# Tuning a helical minibinder for a STAS/SEC14 domain-containing protein

The starting design was an 85-residue, three-helix minibinder modelled against a STAS/SEC14 domain-containing protein from Hymenobacteraceae. All structures and changes in binding described here were computed, and none was checked by experiment.

Target sequence: MNIFHNSFIKLDYEPTTDVLSVNMPTVNVVNMSEVKHTLEIIVEHVRSYDVKRLLVDARKTEIEIDEDIYTAIVSEFSRSLMATRLQKVARIVSSSTVRENVVKKVYGENKLTLEFKNFTDIAPAMEWLVQRER

Starting binder sequence: SAAERRFVRLALEHTRRSFEERSRELPDQDPASLERRFDGLMVKNFGRVLAAFAGEDASAEELFALFERRFDRSVADVVAFLKAQ

Predicted complex (target, then binder):
């Protein structure tokens, strides 16, 4: 179900699996403030829908800004998500990305209240997200 | 129909309960934030109750047809319909 759409993202929500899905935009100097706002929109929907599982499709996302700036953006987003009841984040990436170190650093340095995993395809990411825990 | 009224009643009941529980965990007094919380939980609970009805009490086909007929893939339309009940 589409629950939000603008020129940068679509948010699709499935209530039965409690999965919120988003396609992440390319980040550059021109659109950086809009991307920050977009990340806040994602967090607001995770909070208001009490979402437990997030699928981030970043396969077409290119990072065209300085690494330190990008790290700050990802750190704020991660911190905001950890203040919700979100339990799992699956990120779908292309097979090769320079930005893997930034995401790995952010999630490695924080005491995570959620599980985070990278995938190269949607099907295994969805299987992992909806996997029951005991 | 009787199935539609039962669906709406159950979905609103679950929404009210989950809204009250979530509001105790996050004491947010900003009216806009409370409205967004209620609306989000309403969509979540209606989707779940619809799925639960699919095989148990009512024809899933009838309930999906109601949902499709009333809601044109817009959260605002879902919320507006439910608030009018």
């Amino acid at each position: 179900m589409n629950i939000f759409h603008n020129s940068f993202i679509k948010l699709d929500y499935e209530p039965t699996t409690d999965v919120l899905s988003v396609n992440m935009p390319t980040v550059n100097v021109v659109n950086m403030s809009e991307v920050k706002h977009t990340l806040e929109i994602i967090v607001e929907h995770v909070r208001s829908y009490d979402v437990k599982r997030l699928l981030v499709d970043a396969r077409k996302t290119e990072i065209e800004i300085d690494e330190d700036i990008y790290t700050a953006i990802v750190s704020e987003f991660s911190r905001s998500l950890m203040a919700t009841r979100l339990q799992k984040v699956a990120r779908i990436v292309s097979s090769s990305t320079v930005r893997e170190n930034v995401v790995k650093k952010v999630y490695g340095e924080n005491k995570l209240t959620l599980e985070f995993k990278n995938f190269t395809d949607i099907a295994p990411a969805m299987e992992w997200l909806v996997q029951r825990e005991r | 129909s009787a199935a539609e009224r039962r669906f709406v009643r159950l979905a609103l009941e679950h929404t009210r309960r989950s809204f009250e529980e979530r509001s105790r965990e996050l004491p947010d007094q900003d009216p806009a934030s409370l409205e967004r919380r209620f609306d989000g939980l309403m969509v979540k609970n209606f989707g779940r109750v619809l799925a639960a009805f699919a095989g148990e009490d009512a024809s899933a086909e009838e309930l999906f047809a109601l949902f499709e007929r009333r809601f044109d893939r817009s959260v605002a339309d879902v919320v507006a319909f439910l608030k009018a009940q």

Helix 2 of the binder lay across the target. Its Arg36 formed a salt bridge with target Glu44, and Val43 rested against target Met1 and Tyr49. Lys44 lay against target Tyr13, paired with Asp18 and hydrogen-bonded to the backbone of Tyr49 and Asp50, close to the like-charged Lys52. Arg48 also paired with target Asp18, and met Pro15 through packing and a backbone hydrogen bond. From helix 1, Arg22 bridged to target Asp50 and Glu25 to target Arg85.

All mutations were in the binder. Each variant was built from, and compared with, the best design so far, called the baseline.

## Variant 1

Together, Ser33→Glu, Gly47→Tyr and Leu66→Ala increased the binder's predicted affinity. Gly47 had only grazed target Pro15 and Thr16, whereas tyrosine laid its ring against Met1 and Pro15, both suitable nonpolar partners. Positions 33 and 66 made no lasting contact. Binder Arg48 lost its salt bridge to target Asp18 but gained a hydrogen bond to the Thr16 backbone, and binder Arg73 paired with target Glu14. No single mutation could be credited, and all three entered the baseline.

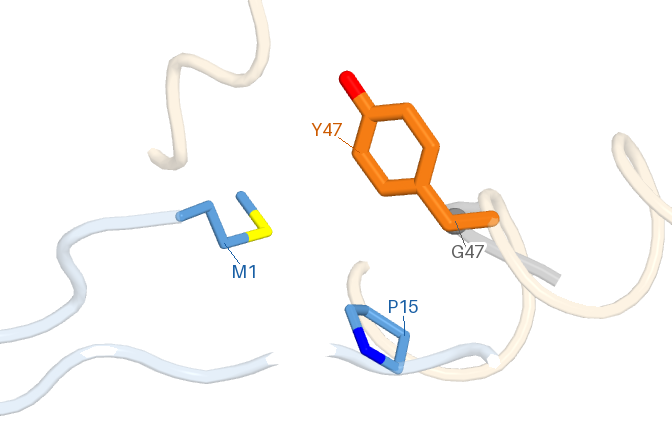
Gly47→Tyr beside target Met1 and Pro15, with the old side chain gray, the new one orange and target residues blue. Throughout, dashed lines are the polar contacts of just the one model drawn; the text follows the consensus of the predictions, so the two can differ.

## Variant 2

Predicted binding after His14→Glu, Ala54→Glu and Asp77→Glu was far weaker. No reliable pose emerged, although none of these positions had held a steady contact with the target. The contacts did not explain the loss, and the baseline stood.

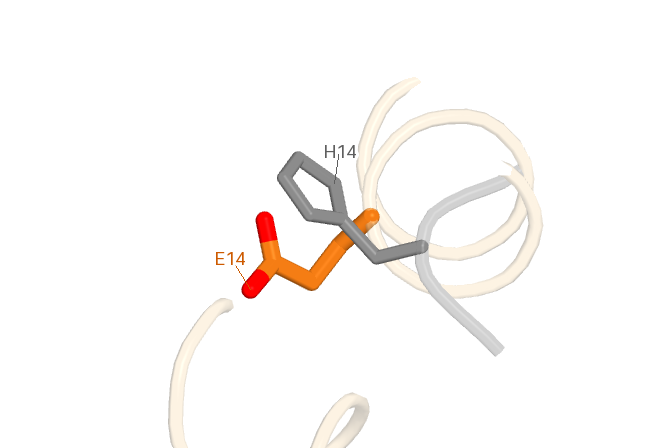
His14→Glu, with no target residue close enough to draw.

## Variant 3

The modelled interaction between the target and the Arg36→Asn, Val43→Ile, Lys44→Tyr variant suffered greatly. No dependable complex was found. Asparagine and tyrosine lack the charges that had paired with target Glu44 and Asp18, a plausible cause, while isoleucine added bulk beside target Met1 and Tyr49. The variant was discarded.

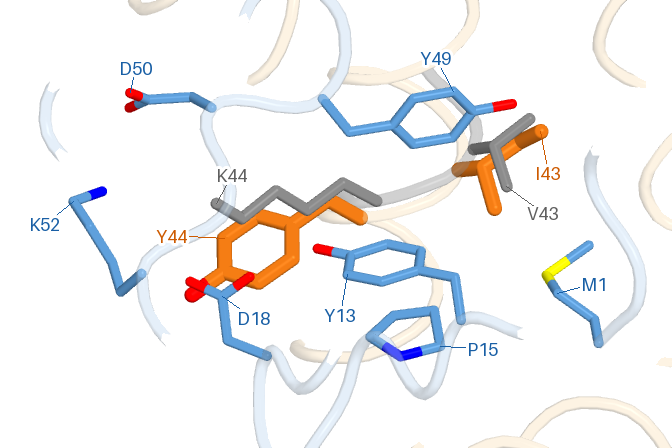
Lys44→Tyr and Val43→Ile laid onto the earlier pose, near target Met1, Tyr13, Asp18 and Tyr49.

## Variant 4

Upon Glu25→Ser, Arg37→Val and Arg73→Glu, the complex was predicted to form far less readily. Its pose became uncertain. Glu25 had paired with target Arg85, Arg37 had brushed target Ser48, and Arg73 had contacted target Met1 and Glu14. Two salt bridges were thus given up, but the blame could not be apportioned. The baseline was retained.

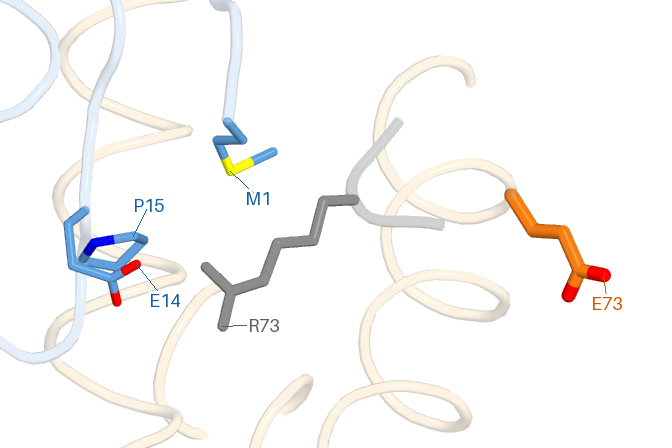
Arg73→Glu laid onto the earlier pose, near target Met1, Glu14 and Pro15.

## Variant 5

The Arg36→Ile, Arg37→Leu, Tyr47→Trp variant was expected to bind far worse. It had no trustworthy pose and was dropped. Two charged side chains on helix 2 became hydrophobic, removing the partner of target Glu44, and the larger ring at 47 may have fitted poorly against target Met1 and Pro15.

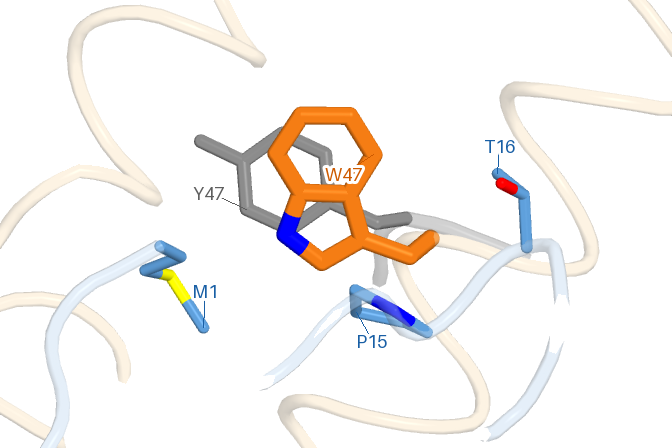
Tyr47→Trp beside target Met1, Pro15 and Thr16.

## Variant 6

The combination Leu12→Arg, Glu20→Arg and Arg73→Asp raised the computed affinity. None of the new side chains held the target, and position 73 gave up its contacts with target Met1 and Glu14. Binder Arg48 regained its salt bridge to target Asp18, Arg37 settled against target Arg47 despite their like charges, and Arg22 let go of target Asp50 and Arg85.

The benefit therefore seemed indirect, perhaps through a better seating of helix 2. This variant became the baseline.

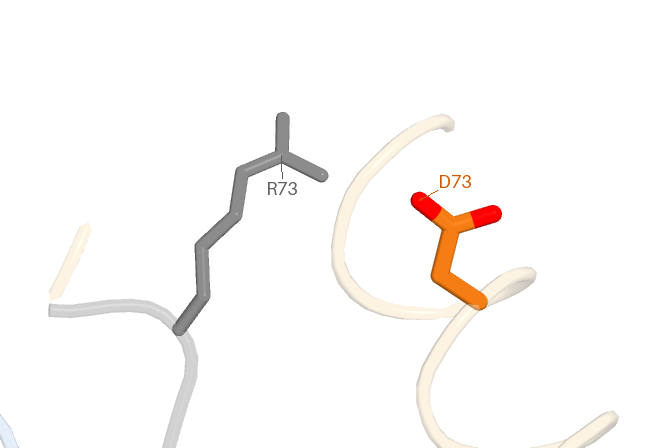
Arg73→Asp, with the old binder laid onto the new pose and no target residue close enough to draw.

## Variant 7

With Phe7→Leu, Asn45→Ser and Ser74→Ala, modelled binding was much weaker. The binder found no convincing pose, yet none of these residues had steadily touched the target. An effect on its own fold was possible, but the contacts offered no explanation. The mutations were not kept.

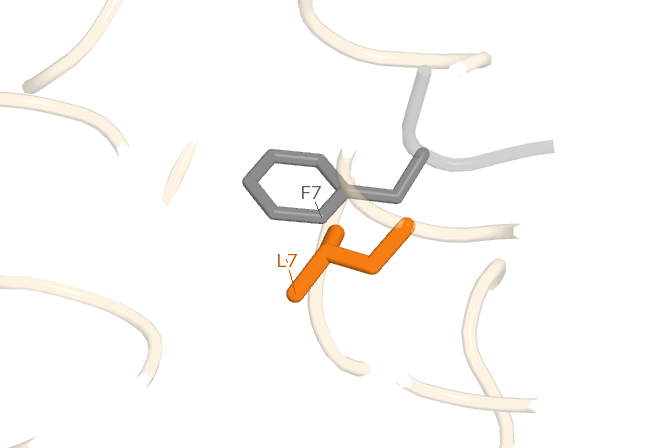
Phe7→Leu, with no target residue within drawing range.

## Variant 8

Val8→Glu, Ala32→Glu and Tyr47→Gly left the predicted interaction essentially unaffected. Both glutamates stayed clear of the target. Glycine lost the ring's packing against target Met1 and Pro15, keeping only a slight touch on Pro15. Tyr47 thus appeared dispensable in this background, although the baseline kept it.

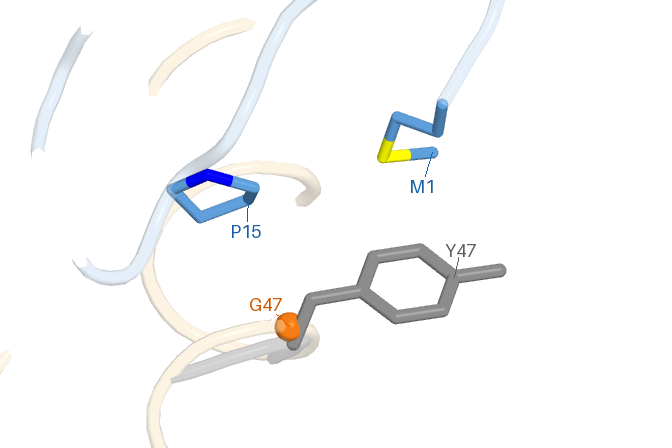
Tyr47→Gly beside target Met1 and Pro15.

## Variant 9

After Leu41→Ile, Lys44→Trp and Arg48→Ile, the modelled complex formed far less readily. No pose could be assigned with confidence. Leu41 had only skimmed target residues 48 to 50, but Lys44 and Arg48 had both paired with target Asp18. Hydrophobic replacements would leave that carboxylate without either partner, the likeliest explanation. The baseline stood.

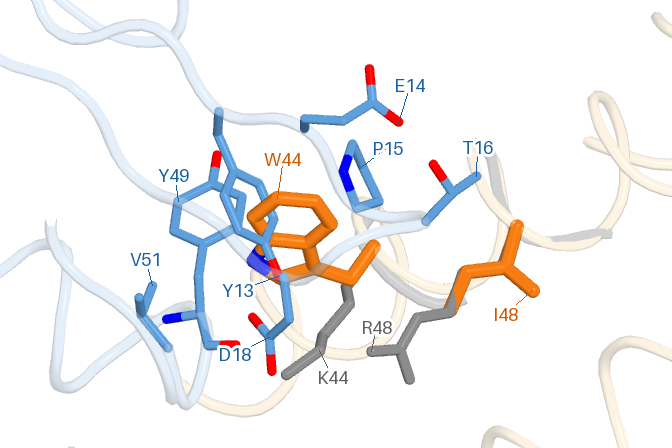
Lys44→Trp and Arg48→Ile laid onto the earlier pose, near target Tyr13, Pro15, Asp18 and Tyr49.

## Variant 10

The Arg36→Leu, Gly40→Gln, Arg48→Glu variant was predicted to bind worse. Leucine lost the salt bridge to target Glu44, and the pose shifted. Gln40 pressed against target Tyr13, Pro15 and Tyr49, where glycine had only grazed Ser48 and Tyr49. Glu48 placed a negative charge near target Asp18 and paired instead with target Arg53 and Arg132. These new contacts apparently did not repay the losses, and the variant was set aside.

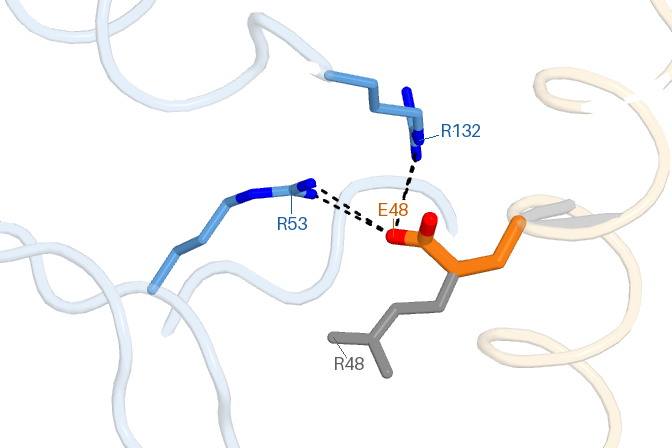
Arg48→Glu with target Arg53 and Arg132, the old binder laid onto the new pose.

## Variant 11

Introducing Lys44→Pro, Ala51→Val and Phe81→Asp sharply decreased the predicted affinity. No reliable pose remained. Proline cannot reproduce lysine's salt bridge and hydrogen bonds, and it tends to break helices. Aspartate removed the helix 3 ring that had lain against target Thr84 and Arg85, while Ala51 had been only marginally in contact with target Thr16. Nothing was carried forward.

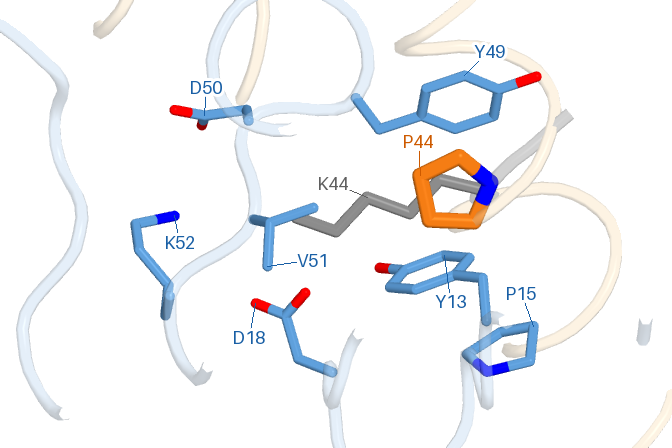
Lys44→Pro amid target Tyr13, Asp18, Tyr49, Asp50 and Lys52.

## Variant 12

Binding after Lys44→Pro, Asp77→Glu and Phe81→Tyr was computed to be far weaker. The pose was again unresolved. This time the accompanying mutations were conservative, preserving the acid that had paired with target Arg85 and the ring at 81. That pointed toward proline, although Asp77→Glu had also been in the unsuccessful variant 2. The baseline was unchanged.

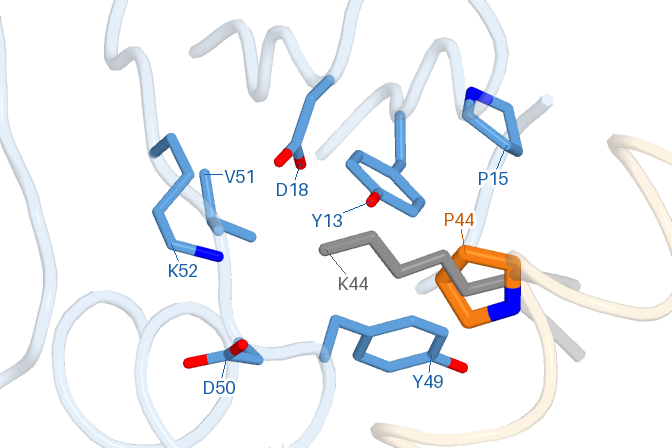
Lys44→Pro laid onto the earlier pose, near target Tyr13, Asp18, Tyr49 and Asp50.

## Variant 13

With Arg36→Gly, Leu41→Met and Arg48→Phe, the predicted interaction suffered. Gly36 and Met41 merely brushed target Ser48, and the salt bridge to target Glu44 was gone. Phe48 lay against target Pro15 and Thr16 but could neither pair with Asp18 nor supply arginine's hydrogen bond. Packing seemed a poor substitute for these polar contacts, and the variant was dropped.

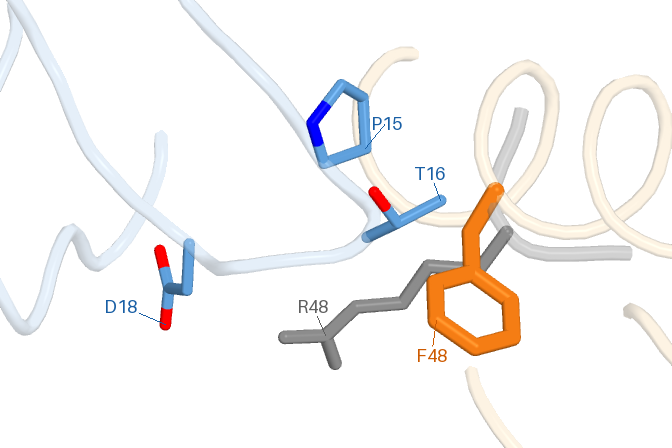
Arg48→Phe beside target Pro15, Thr16 and Asp18.

## Variant 14

Upon Arg22→Lys, Ala76→Asp and Lys83→Arg, the complex was expected to form about as readily. None of these positions had a steady contact before or after, Arg22 having left the interface in variant 6. With nothing gained, the baseline remained.

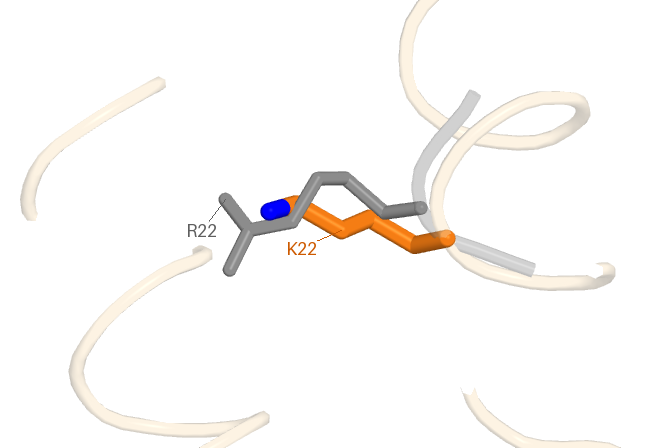
Arg22→Lys, with no target residue near enough to show.

## Variant 15

The Arg36→Tyr, Lys44→His, Tyr47→Val variant bound far worse in the prediction. It yielded no credible pose and was discarded. Since even glycine had been tolerated at 47, suspicion fell on the other two mutations. Tyrosine cannot form a salt bridge with target Glu44, and histidine, shorter than lysine and mostly uncharged, would be a poor partner for target Asp18.

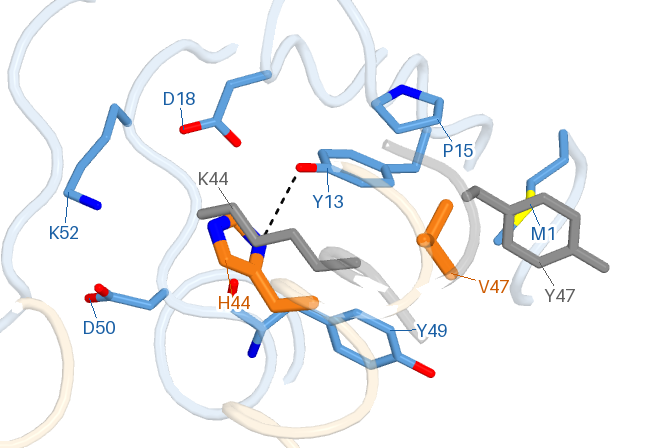
Lys44→His and Tyr47→Val near target Met1, Tyr13, Pro15 and Asp18.

## Variant 16

Lys44→Arg, Ala51→Ser and Val78→Thr together lowered the computed affinity greatly. Arg44 kept the salt bridge to target Asp18 and the backbone hydrogen bonds to Tyr49 and Asp50, and it added a hydrogen bond to Tyr13. However, binder Arg48 lost target Asp18, and Val43 lost target Met1. Thr78 loosened valine's contact with target Asp50, while Ser51, like alanine, only grazed target Thr16.

The bulkier arginine may have displaced its neighbours, though the polar threonine could also have contributed. The baseline stood.

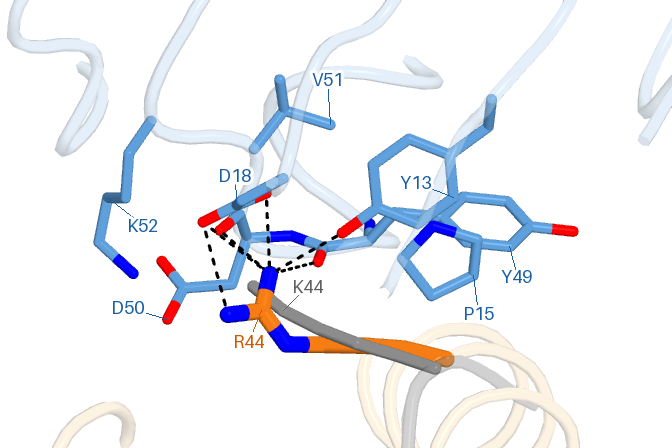
Lys44→Arg amid target Tyr13, Asp18, Tyr49, Asp50 and Lys52.

## Variant 17

Following Arg37→Phe, Val43→Leu and Asp77→Val, predicted binding was much weaker. The binder adopted a different pose. Phe37 left target Arg47 for Met1, Ile3, Tyr13 and Pro15, while Leu43 lost valine's hold on target Met1 and Tyr49. Val77 met target Tyr49 in place of aspartate's salt bridge to Arg85. The new hydrophobic contacts apparently supported a poorer arrangement, which was not kept.

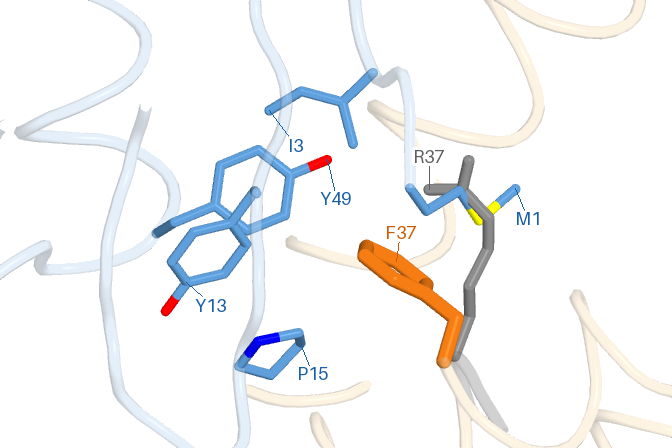
Arg37→Phe with target Met1, Ile3, Tyr13, Pro15 and Tyr49, the old binder laid onto the new pose.

## Variant 18

The modelled interaction with the Phe7→Leu, Arg20→Glu, Tyr47→Gly variant was largely unaffected. Positions 7 and 20 remained out of contact, and glycine again kept only a light touch on target Pro15. This suggested that Arg20 was not essential and that Phe7→Leu alone had not caused the loss in variant 7. The baseline was retained.

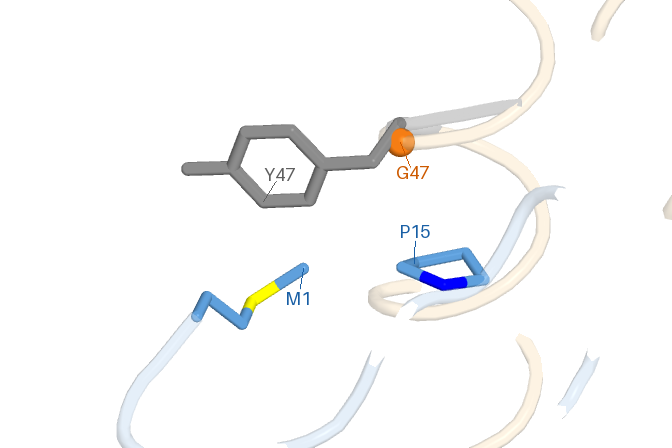
Tyr47→Gly next to target Met1 and Pro15.

## Variant 19

After Val8→Leu, Tyr47→Gly and Phe81→Trp, the complex was predicted to form about as readily. Trp81 extended phenylalanine's contact with target Thr84 and Arg85 to Ala83, and binder Arg36 gained packing against target Glu44. Position 8 stayed out of contact, and position 47 again lost its packing. The larger ring was accommodated without net benefit, so the baseline stood.

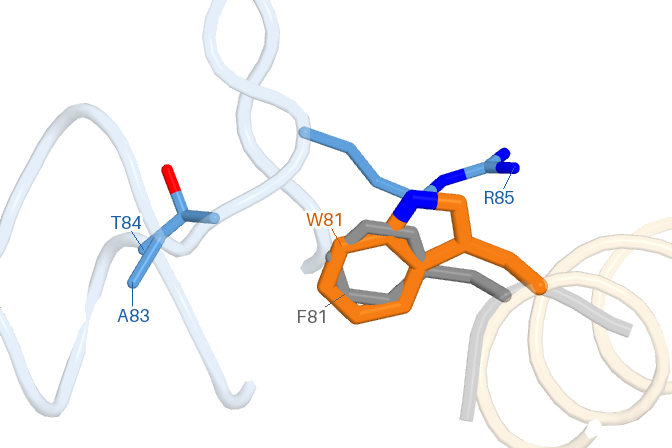
Phe81→Trp beside target Ala83, Thr84 and Arg85.

## The final design

The best design was variant 6, which carried Leu12→Arg, Glu20→Arg, Ser33→Glu, Gly47→Tyr, Leu66→Ala and Arg73→Asp. It was predicted to bind far better than the starting design, with a confidently modelled interface.

Final binder sequence: SAAERRFVRLAREHTRRSFRERSRELPDQDPAELERRFDGLMVKNFYRVLAAFAGEDASAEELFAAFERRFDDSVADVVAFLKAQ

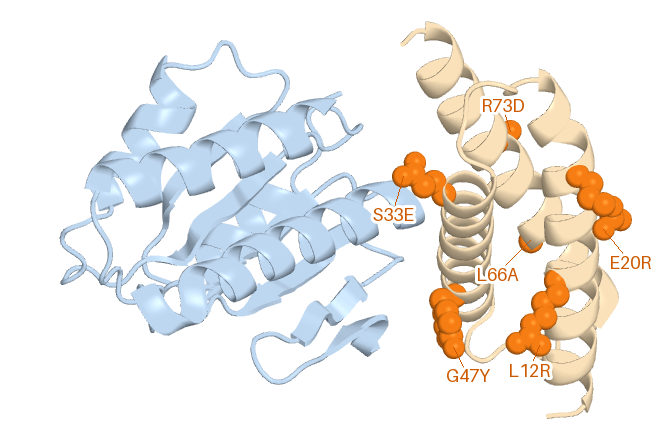
The final complex, with the target pale blue, the binder pale orange and side chains differing from the start as orange spheres.

## What the target favored

The predictions favored a helix 2 carrying three positive side chains: Lys44 and Arg48 facing target Asp18 and the nearby backbone, and Arg36 facing target Glu44. Every variant that replaced one of them fared worse, even with arginine at 44, although other mutations always came along.

Around these, the favored design placed a compact hydrophobic Val43 against target Met1 and Tyr49, and Arg37 against target Arg47. Helix 3 supplied an acidic Asp77 for target Arg85, Val78 against target Asp50, and an aromatic ring at 81, phenylalanine or tryptophan, over target Thr84 and Arg85. Position 47 accepted tyrosine or glycine.

The predictions argued against proline within helix 2, an acid facing target Asp18, and trading salt bridges for hydrophobic bulk. They also gave reason for care away from the interface, where some sets of mutations were harmless and others cost the modelled pose altogether.